Researcher: A binder for the lysozyme inhibitor LprI-like N-terminal domain-containing protein, from bacteria, faces a helical surface where greasy side chains lie among charged ones. It has to cover the former without stranding the latter away from water or a partner.

The target sequence is: MIWSLLLVAMQPEGLPSCDKEKADQGIQQEMNICAANDFFIADQEMNAAWALARAKMKELDKSYADHPGPPEADLRSYFEILLSAQRAWLKYRDEHCRLDGYRARGGSLEPLLVSTCKTVLTEARTKELRELAETY

The starting minibinder, 79 residues long, is: MIEFIRRVIREAIEFIRRVIRRVLEALRSGDVNFVFNPTPLVESDDDDDVTLSAYASFRRDDDGRVTELTILFPISNLQ

Predicted structure:
């Protein structure tokens, strides 16, 4: 009986199914699985937006190197500042959403709150990263 | 070269061990799912990190028995 649990998925197309109708009806297991899937998808979309923002900042770094201003020993490159901001934002997402999940600490609702929080923050960050790549 | 590859493998193994421990704990506690935040495998001041993440999800029947276990290990250039 327990050996039937060995379904392992290594990539996005292997996400567990969730029953959205049951989740909308308040079935906790389906709500949690659907929300975790939503976060995973949002996270992958942010990775795509990050690649665009990274490429833009590295392009600006090359442009600046071709026409440098006066020596600026203490200034970081465009990419270095973008990377620093992303590292800080990832830490913020983790801690903030951990705290948001603590509204239901120890219960089955806790993972749902964490996933939902992370999805909202991650979708907003994706928009910010896309704007950096397109309009900076 | 060989030292760099060895370090990356060591970090990935340690991360996977942490995920496995959490999965085993979740089996006992009745948890439904969890996500590990990205862990850097390679850090660079000049380039983005290469990171390893994990996602685990459990589906249970009415008796609480696990009927499906999904584990994903995404690798990305910063998460």
């Amino acid at each position: 009986m327990i050996w039937s649990l060995l379904l392992v998925a290594m990539q996005p197309e292997g996400l567990p199914s969730c029953d959205k109708e049951k989740a909308d009806q308040g079935i906790q297991q389906e709500m949690n699985i659907c929300a975790a899937n939503d976060f995973f998808i949002a996270d992958q979309e942010m990775n795509a937006a990050w690649a665009l923002a990274r490429a833009k900042m590295k392009e600006l770094d090359k442009s600046y190197a071709d026409h440098p201003g006066p020596p600026e020993a203490d200034l970081r490159s465009y990419f270095e500042i973008l990377l620093s901001a992303q590292r800080a934002w990832l830490k913020y997402r983790d801690e903030h959403c951990r705290l948001d999940g603590y509204r239901a600490r120890g219960g089955s609702l806790e993972p749902l709150l964490v996933s939902t929080c992370k999805t909202v923050l991650t979708e907003a960050r994706t928009k910010e990263l896309r704007e950096l790549a397109e309009t900076y | 070269m060989i030292e760099f590859i060895r370090r990356v493998i060591r970090e990935a193994i340690e991360f996977i061990r942490r995920v496995i421990r959490r999965v085993l704990e979740a089996l006992r506690s009745g948890d439904v799912n969890f996500v590990f935040n990205p862990t850097p495998l390679v850090e660079s001041d000049d380039d983005d990190d290469v990171t390893l993440s994990a996602y685990a999800s459990f589906r249970r029947d009415d008796d609480g028995r696990v009927t499906e276990l999904t584990i994903l290990f995404p690798i990305s250039n910063l998460q």

Modeller: Every structure and binding outcome here comes from a computational prediction, and none from an experiment. Three strands and their loops form the binder's contact surface. Each design is built on the baseline, the best sequence so far, and compared with it.

Researcher: Binder loop residue D47 forms a salt bridge with target K58. What does D47N do?

Modeller: It is predicted to be harmless, and the baseline stays. The asparagine only grazes target K58 and F79, while binder Q79 gains a backbone hydrogen bond to target W50. The bridge seems dispensable, as ion pairs in water often are.

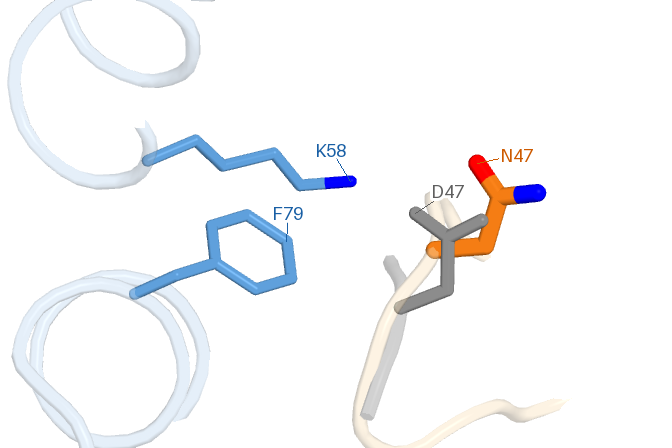
D47N is shown with target K58 and F79, the old side chain in gray, the new in orange and target residues in blue. In every panel, a dashed line is a polar contact in that particular model; only those that persist from model to model count as bonds in the text.

Researcher: In the same binder loop, D45 just brushes target E80. How does D45E fare?

Modeller: It ties with the baseline in silico and is set aside. The longer acid finds no lasting partner on the target.

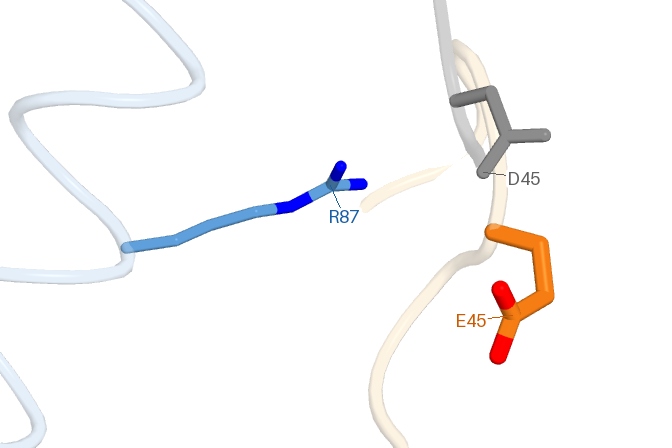
D45E is shown with target R87, the old binder overlaid on the new pose.

Researcher: What about D45P+F58I+N77D? All three make only glancing contacts: D45 with target E80, F58 on strand 2 with target Q29 and I33, and N77 on strand 3 with target W50.

Modeller: Predicted binding is about the same, so the baseline holds. D77 packs and hydrogen-bonds with target Q44, and binder V35 and Y55 pick up target A36 and F40, respectively. Extra contacts need not add up to a benefit.

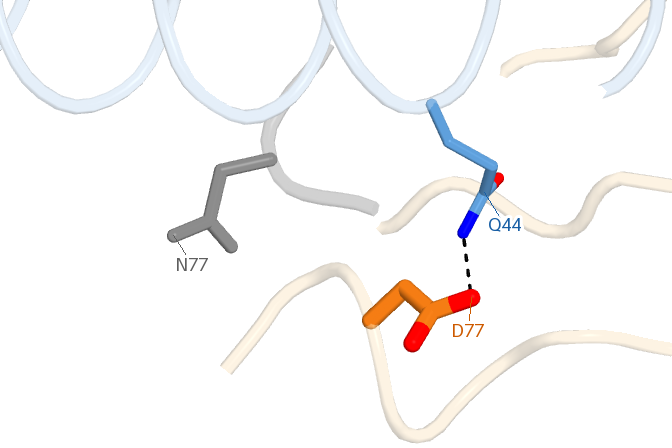
N77D is shown with target Q44, the old binder overlaid on the new pose.

Researcher: Binder loop residue D46 sits near another negative charge, target E80. What comes of D46N?

Modeller: There is no appreciable predicted change, and it is not kept. N46 lightly touches target S77, F79 and E80, and binder L72 gains contact with target G14. The repulsion was probably mild to begin with.

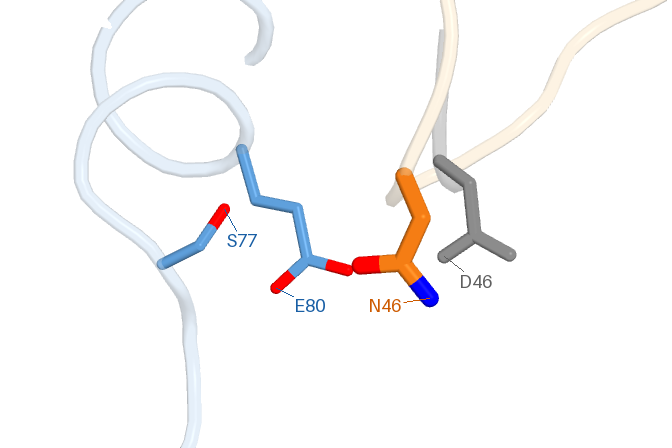
D46N is shown with target S77 and E80.

Researcher: On strand 2, binder R60 hydrogen-bonds through its backbone to target Q29, and on strand 3, E68 skims target P16. What happens with R60M+E68I?

Modeller: The pair underperforms in silico and is dropped. The binder cannot be placed reliably, so there are no new contacts to explain the result, and neither mutation can be singled out.

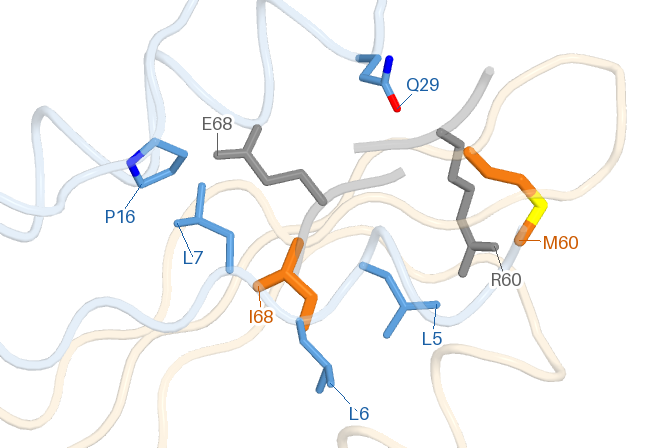
R60M+E68I is overlaid on the earlier design's pose, with target L5, L6, L7, P16 and Q29.

Researcher: Binder T67, on strand 3, only just reaches target S4. And T67R?

Modeller: Expected affinity stays level, and the baseline remains. The arginine has no steady target contact. Elsewhere, binder Q79 settles against target W50, while binder L72 leaves target F40.

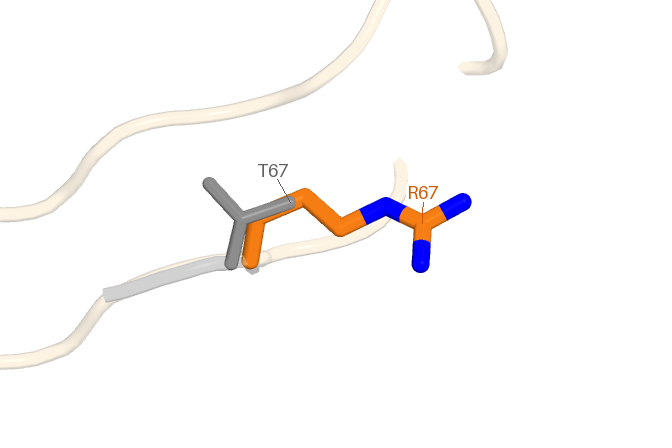
T67R is shown with no target residue near enough to draw.

Researcher: Back to binder D45 and its faint contact with target E80. What does D45P do alone?

Modeller: It is predicted to be harmless, but is not adopted. Proline grazes target E80 too, and binder L72 loses target F40. With glutamate and proline both tolerated, this loop position appears to ask little of its side chain.

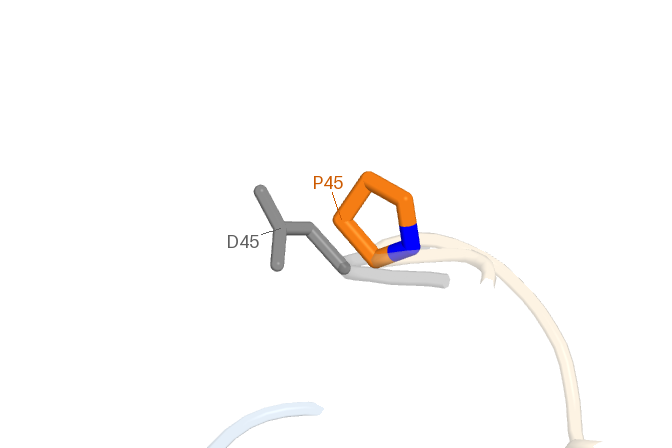
D45P is shown with no target residue within drawing range.

Researcher: Binder P74, on strand 3, rests against target F40. How does P74R compare?

Modeller: It is a predicted gain and becomes the baseline. R74 forms a salt bridge with target D43. Binder V35 and Y55 gain packing against target F40, and binder R59 against target Q29. Meanwhile, Y55 loses its hydrogen bond to target N37, and binder L72 leaves F40. A long positive side chain plausibly suits the nearby acid, though removing proline from a strand may also help.

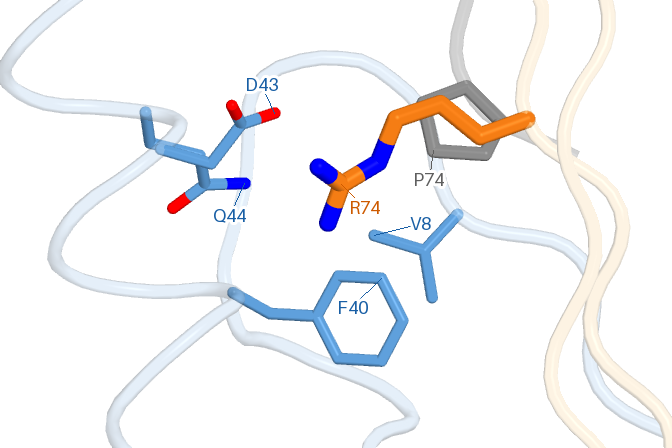
P74R is shown with target V8, F40, D43 and Q44.

Researcher: Consider S53T+S76N+Q79D. Binder S53 on strand 2 has no stable contact, and S76 on strand 3 brushes target N47. The binder's terminal Q79 now hydrogen-bonds to target D43 and R93 and lies against D43, M46 and L90.

Modeller: This design outperforms by a wide margin in silico, and all three mutations carry forward. T53 packs against target F40 and hydrogen-bonds to D43, N76 rests on target N47, and D79 has no steady partner. Binder Y55 regains target N37 and binder L72 regains F40, though binder V35 and L78 shed some packing. Threonine favors strands and offers both a methyl and a hydroxyl, which may suit this mixed patch, but its share cannot be separated out.

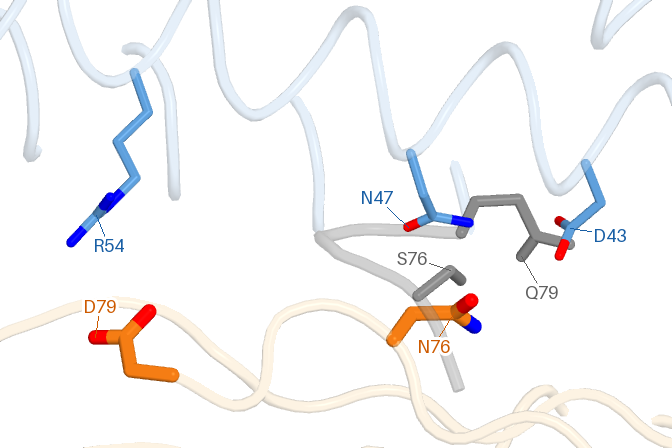
S76N and Q79D are shown with target D43, N47 and R54, the old binder overlaid on the new pose.

Researcher: Binder loop residue V32 leans on target N32. What follows from V32S?

Modeller: It is expected to reduce affinity sharply and is rejected. Serine hydrogen-bonds to target N32, but binder T53 loses its bond to target D43, and binder Y55 its packing against target N37. In this background, the new bond may not repay the loosening elsewhere.

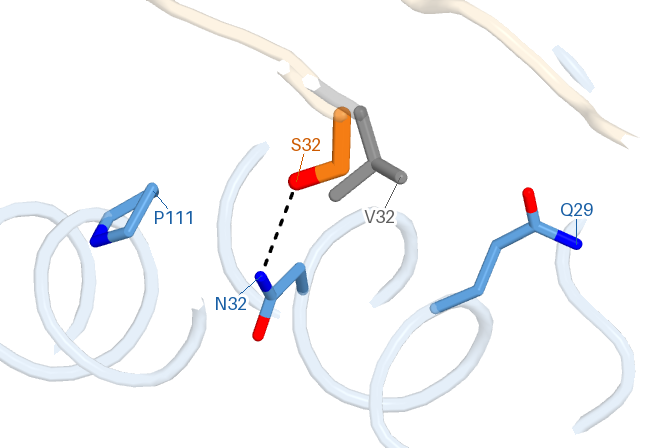
V32S is shown with target Q29, N32 and P111.

Researcher: On strand 1, binder P38 makes marginal contact with target D94 and R98. What about P38E?

Modeller: It is predicted to be helpful and joins the baseline. E38 merely skims target D94, so its own contacts do not explain why. New packing joins binder V35 to target P111, binder N37 to target V114, and binder T53 to target D43. Perhaps the strand settles better without proline.

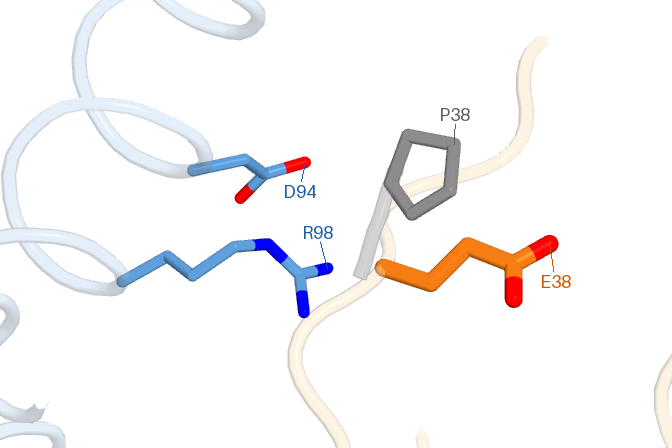
P38E is shown with target D94 and R98.

Researcher: Binder V32 now lies against target Q29 and S108, while binder F58 still grazes target Q29 and I33. How does V32S+F58I do?

Modeller: The pair is expected to enhance affinity and becomes the baseline. S32 only brushes target Q29, and I58 keeps the same faint contacts, but the pose shifts. Binder N33 gains packing against target Q28 and a backbone hydrogen bond to target N32, which binder V35 also meets. Binder V35 and N37 leave target V114, and binder N37 loses its bond to the backbone of target D94.

V32S alone is a large predicted loss before P38E, and F58I appears earlier in a neutral trio. The benefit probably depends on the combination or the changed background.

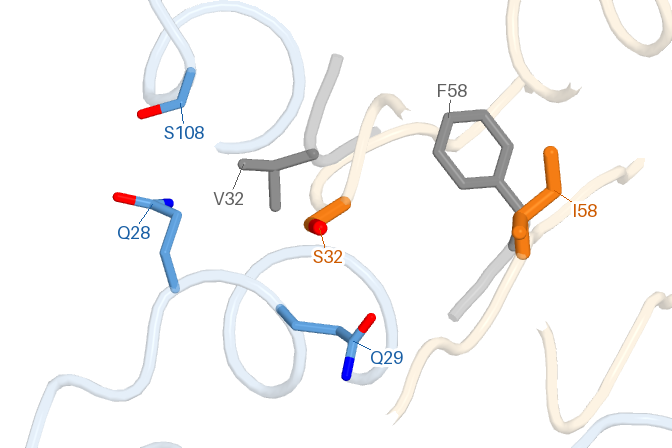
V32S+F58I is shown with target Q28, Q29 and S108.

Researcher: Binder N77, on strand 3, now has a backbone hydrogen bond to target R54. What does N77P change?

Modeller: Very little in predicted binding, so N77 stays. The bond survives, presumably through the carbonyl that proline retains. Binder T39 gains target F39, binder E68 leaves target P16, and binder R74 loses its bonds to target D43 and the F40 backbone. That salt bridge may therefore be only part of the story of P74R.

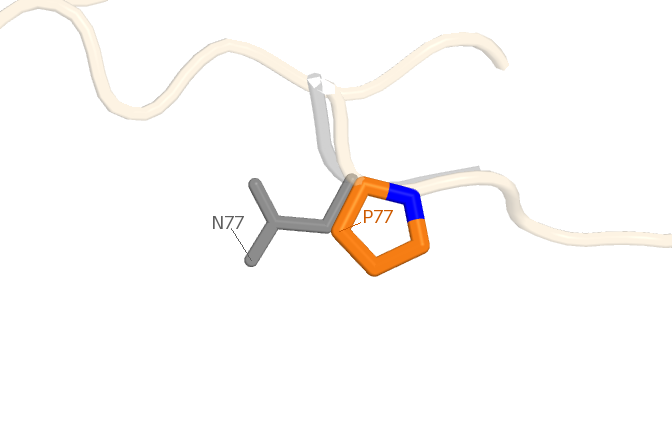
N77P is shown with no target residue close enough to include.

Researcher: Binder Y55, on strand 2, nestles among target L15, P16, A36, N37 and F40, and hydrogen-bonds to that N37. What of Y55F?

Modeller: A large predicted loss, so tyrosine stays. Phenylalanine keeps target P16, A36 and F40 but loses L15 and N37. Binder E68 and R74 also lose contacts, although binder N33 gains a bond to the backbone of target Q29. Only the hydroxyl is removed, so it likely helps seat the ring in this pose, even though the P74R design managed without that hydrogen bond.

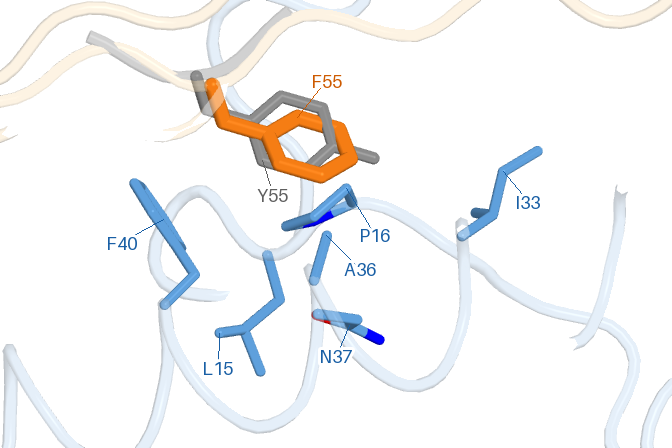
Y55F is shown with target L15, P16, I33, A36, N37 and F40.

Researcher: Binder loop residue L41 packs against target R87 and L90. How is L41F received?

Modeller: It is predicted to be harmful and is discarded. The ring touches the same residues, and binder T53 gains a hydrogen bond to target D43. However, binder S44 loses its backbone bond to target R87, and binder D47 loses both its salt bridge to R87 and its packing against target L83. The extra bulk may push the neighboring loop out of place.

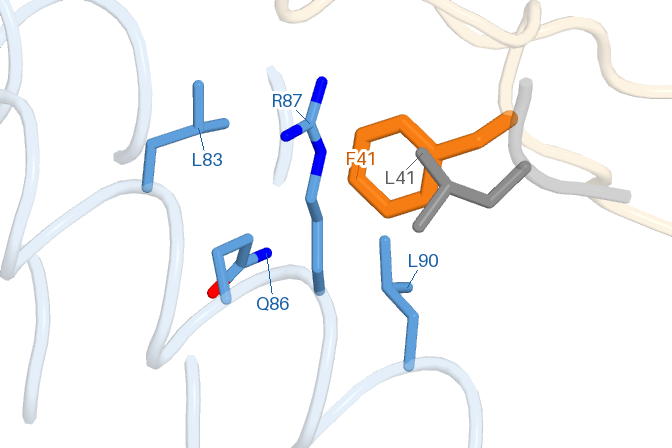
L41F is shown with target L83, Q86, R87 and L90.

Researcher: Binder loop residue N33 touches target Q28 and S108, with a backbone hydrogen bond to target N32. And N33D?

Modeller: It comes out even in silico and is not carried forward. Aspartate keeps all those contacts, suggesting that shape and backbone matter more here than charge.

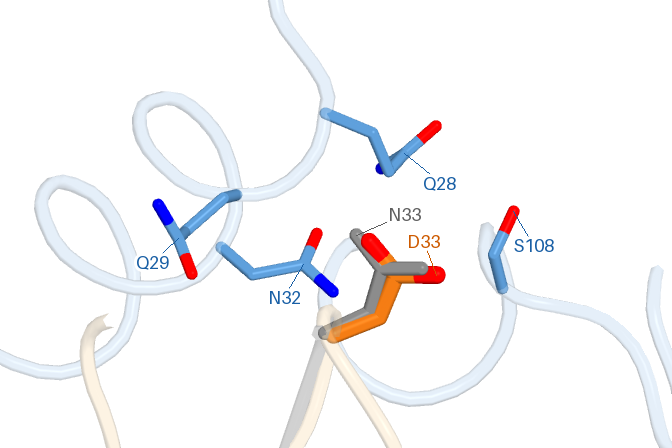
N33D is shown with target Q28, Q29, N32 and S108.

Researcher: On strand 2, binder R59 forms a salt bridge with target E30, bonds to the S17 backbone and lies along I33. Binder E68 now packs against target V8 and P16. What does R59E+E68L do?

Modeller: It underperforms badly in silico, leaving the baseline in place. E59 still touches target I33 but puts a negative charge beside E30, and L68 only grazes target L5. Binder Y55 and T70 lose packing, while binder S57 and L72 gain some. Charge reversal is a likely cause, but E68L could contribute.

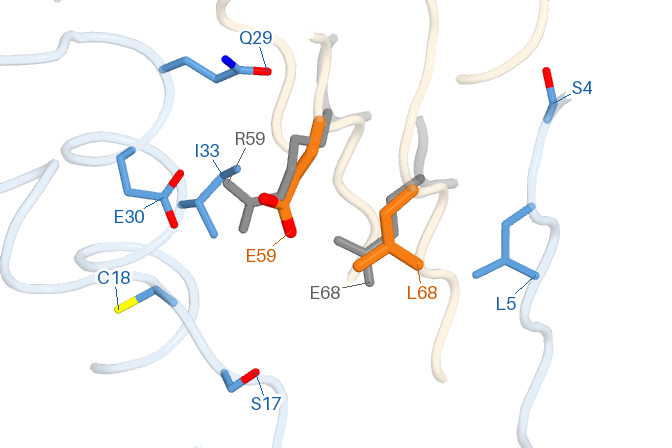
R59E+E68L is shown with target S4, L5, S17, C18, Q29, E30 and I33.

Researcher: The binder's terminal D79 now has a salt bridge with target K58 and a backbone hydrogen bond to target R54. What about D79N?

Modeller: Expected affinity hardly moves, and D79 stays. The backbone bond persists, the bridge goes, and binder N33 gains a bond to the backbone of target Q29. Pairing with target K58 again looks optional.

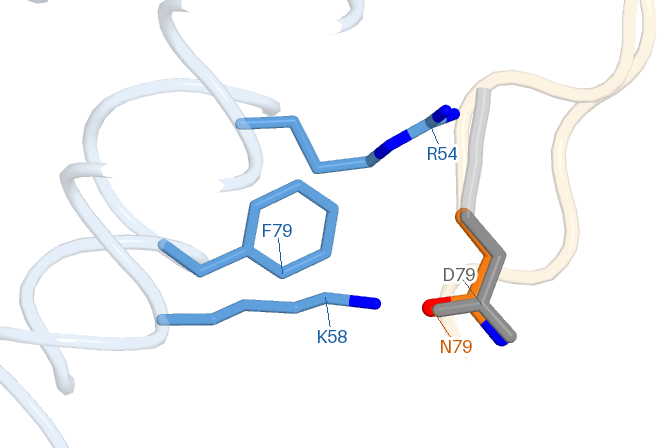
D79N is shown with target R54, K58 and F79.

Researcher: Take V35H+Y55W+E68Y. Binder V35, on strand 1, packs against target N32, I33 and A36. Y55 sits among target L15, P16, A36, N37 and F40, and E68 meets target V8 and P16.

Modeller: The trio is predicted to be very harmful and is not kept. The pose shifts, leaving H35 scarcely touching target P111. W55 lies against target F39, F40 and D43, without the bond to target N37, and Y68 meets target Q11 and P16. Binder N37, L41 and E43 lose contacts too. The larger rings may not fit the earlier arrangement, though no single mutation can be blamed.

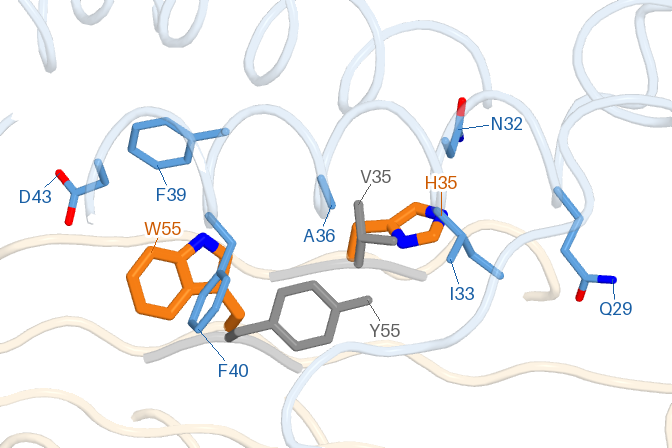
V35H and Y55W are shown with target Q29, N32, I33, A36, F39, F40 and D43.

Researcher: Which design is best overall?

Modeller: The one carrying V32S+P38E+S53T+F58I+P74R+S76N+Q79D. It far outperforms the start in silico, with a confidently predicted interface.

Its sequence is: MIEFIRRVIREAIEFIRRVIRRVLEALRSGDSNFVFNETPLVESDDDDDVTLTAYASIRRDDDGRVTELTILFRINNLD

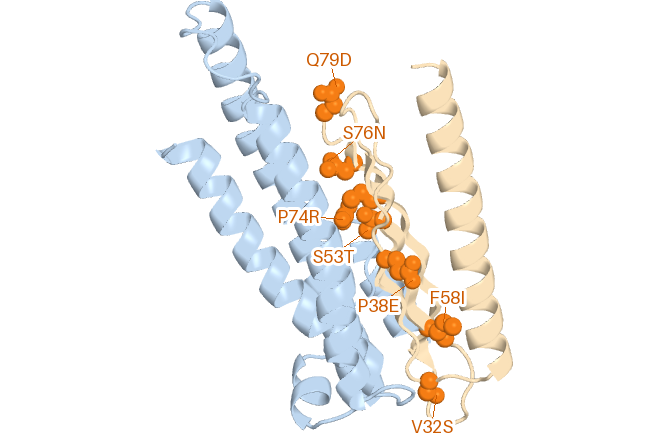
The whole final complex is shown with the target in pale blue, the binder in pale orange and side chains that differ from the start as orange spheres.

Researcher: So what does this target want from a binder?

Modeller: The predictions favor a tyrosine at binder position 55, with its ring among target L15, P16, A36 and F40 and a hydrogen bond to target N37. Around it, compact binder V35 covers target N32, I33 and A36, binder T53 and L72 meet target F40, and binder N76 offers an amide to target N47. They also favor arginines at binder positions 59 and 74, facing target E30 and D43, and leucine over phenylalanine at binder 41, beside the acidic loop that pairs with target R87. Several of these preferences rest on contacts or grouped mutations alone.

The predictions tolerate the mutations tried at binder 33, 45 to 47, 67 and 77, as well as D79N. They favor replacing the strand prolines at binder 38 and 74, while serine at 32 depends on context. They argue against removing the hydroxyl of binder Y55, adding bulk at 41, putting larger rings at 35, 55 and 68 together, or trading away R59 or R60 along with E68.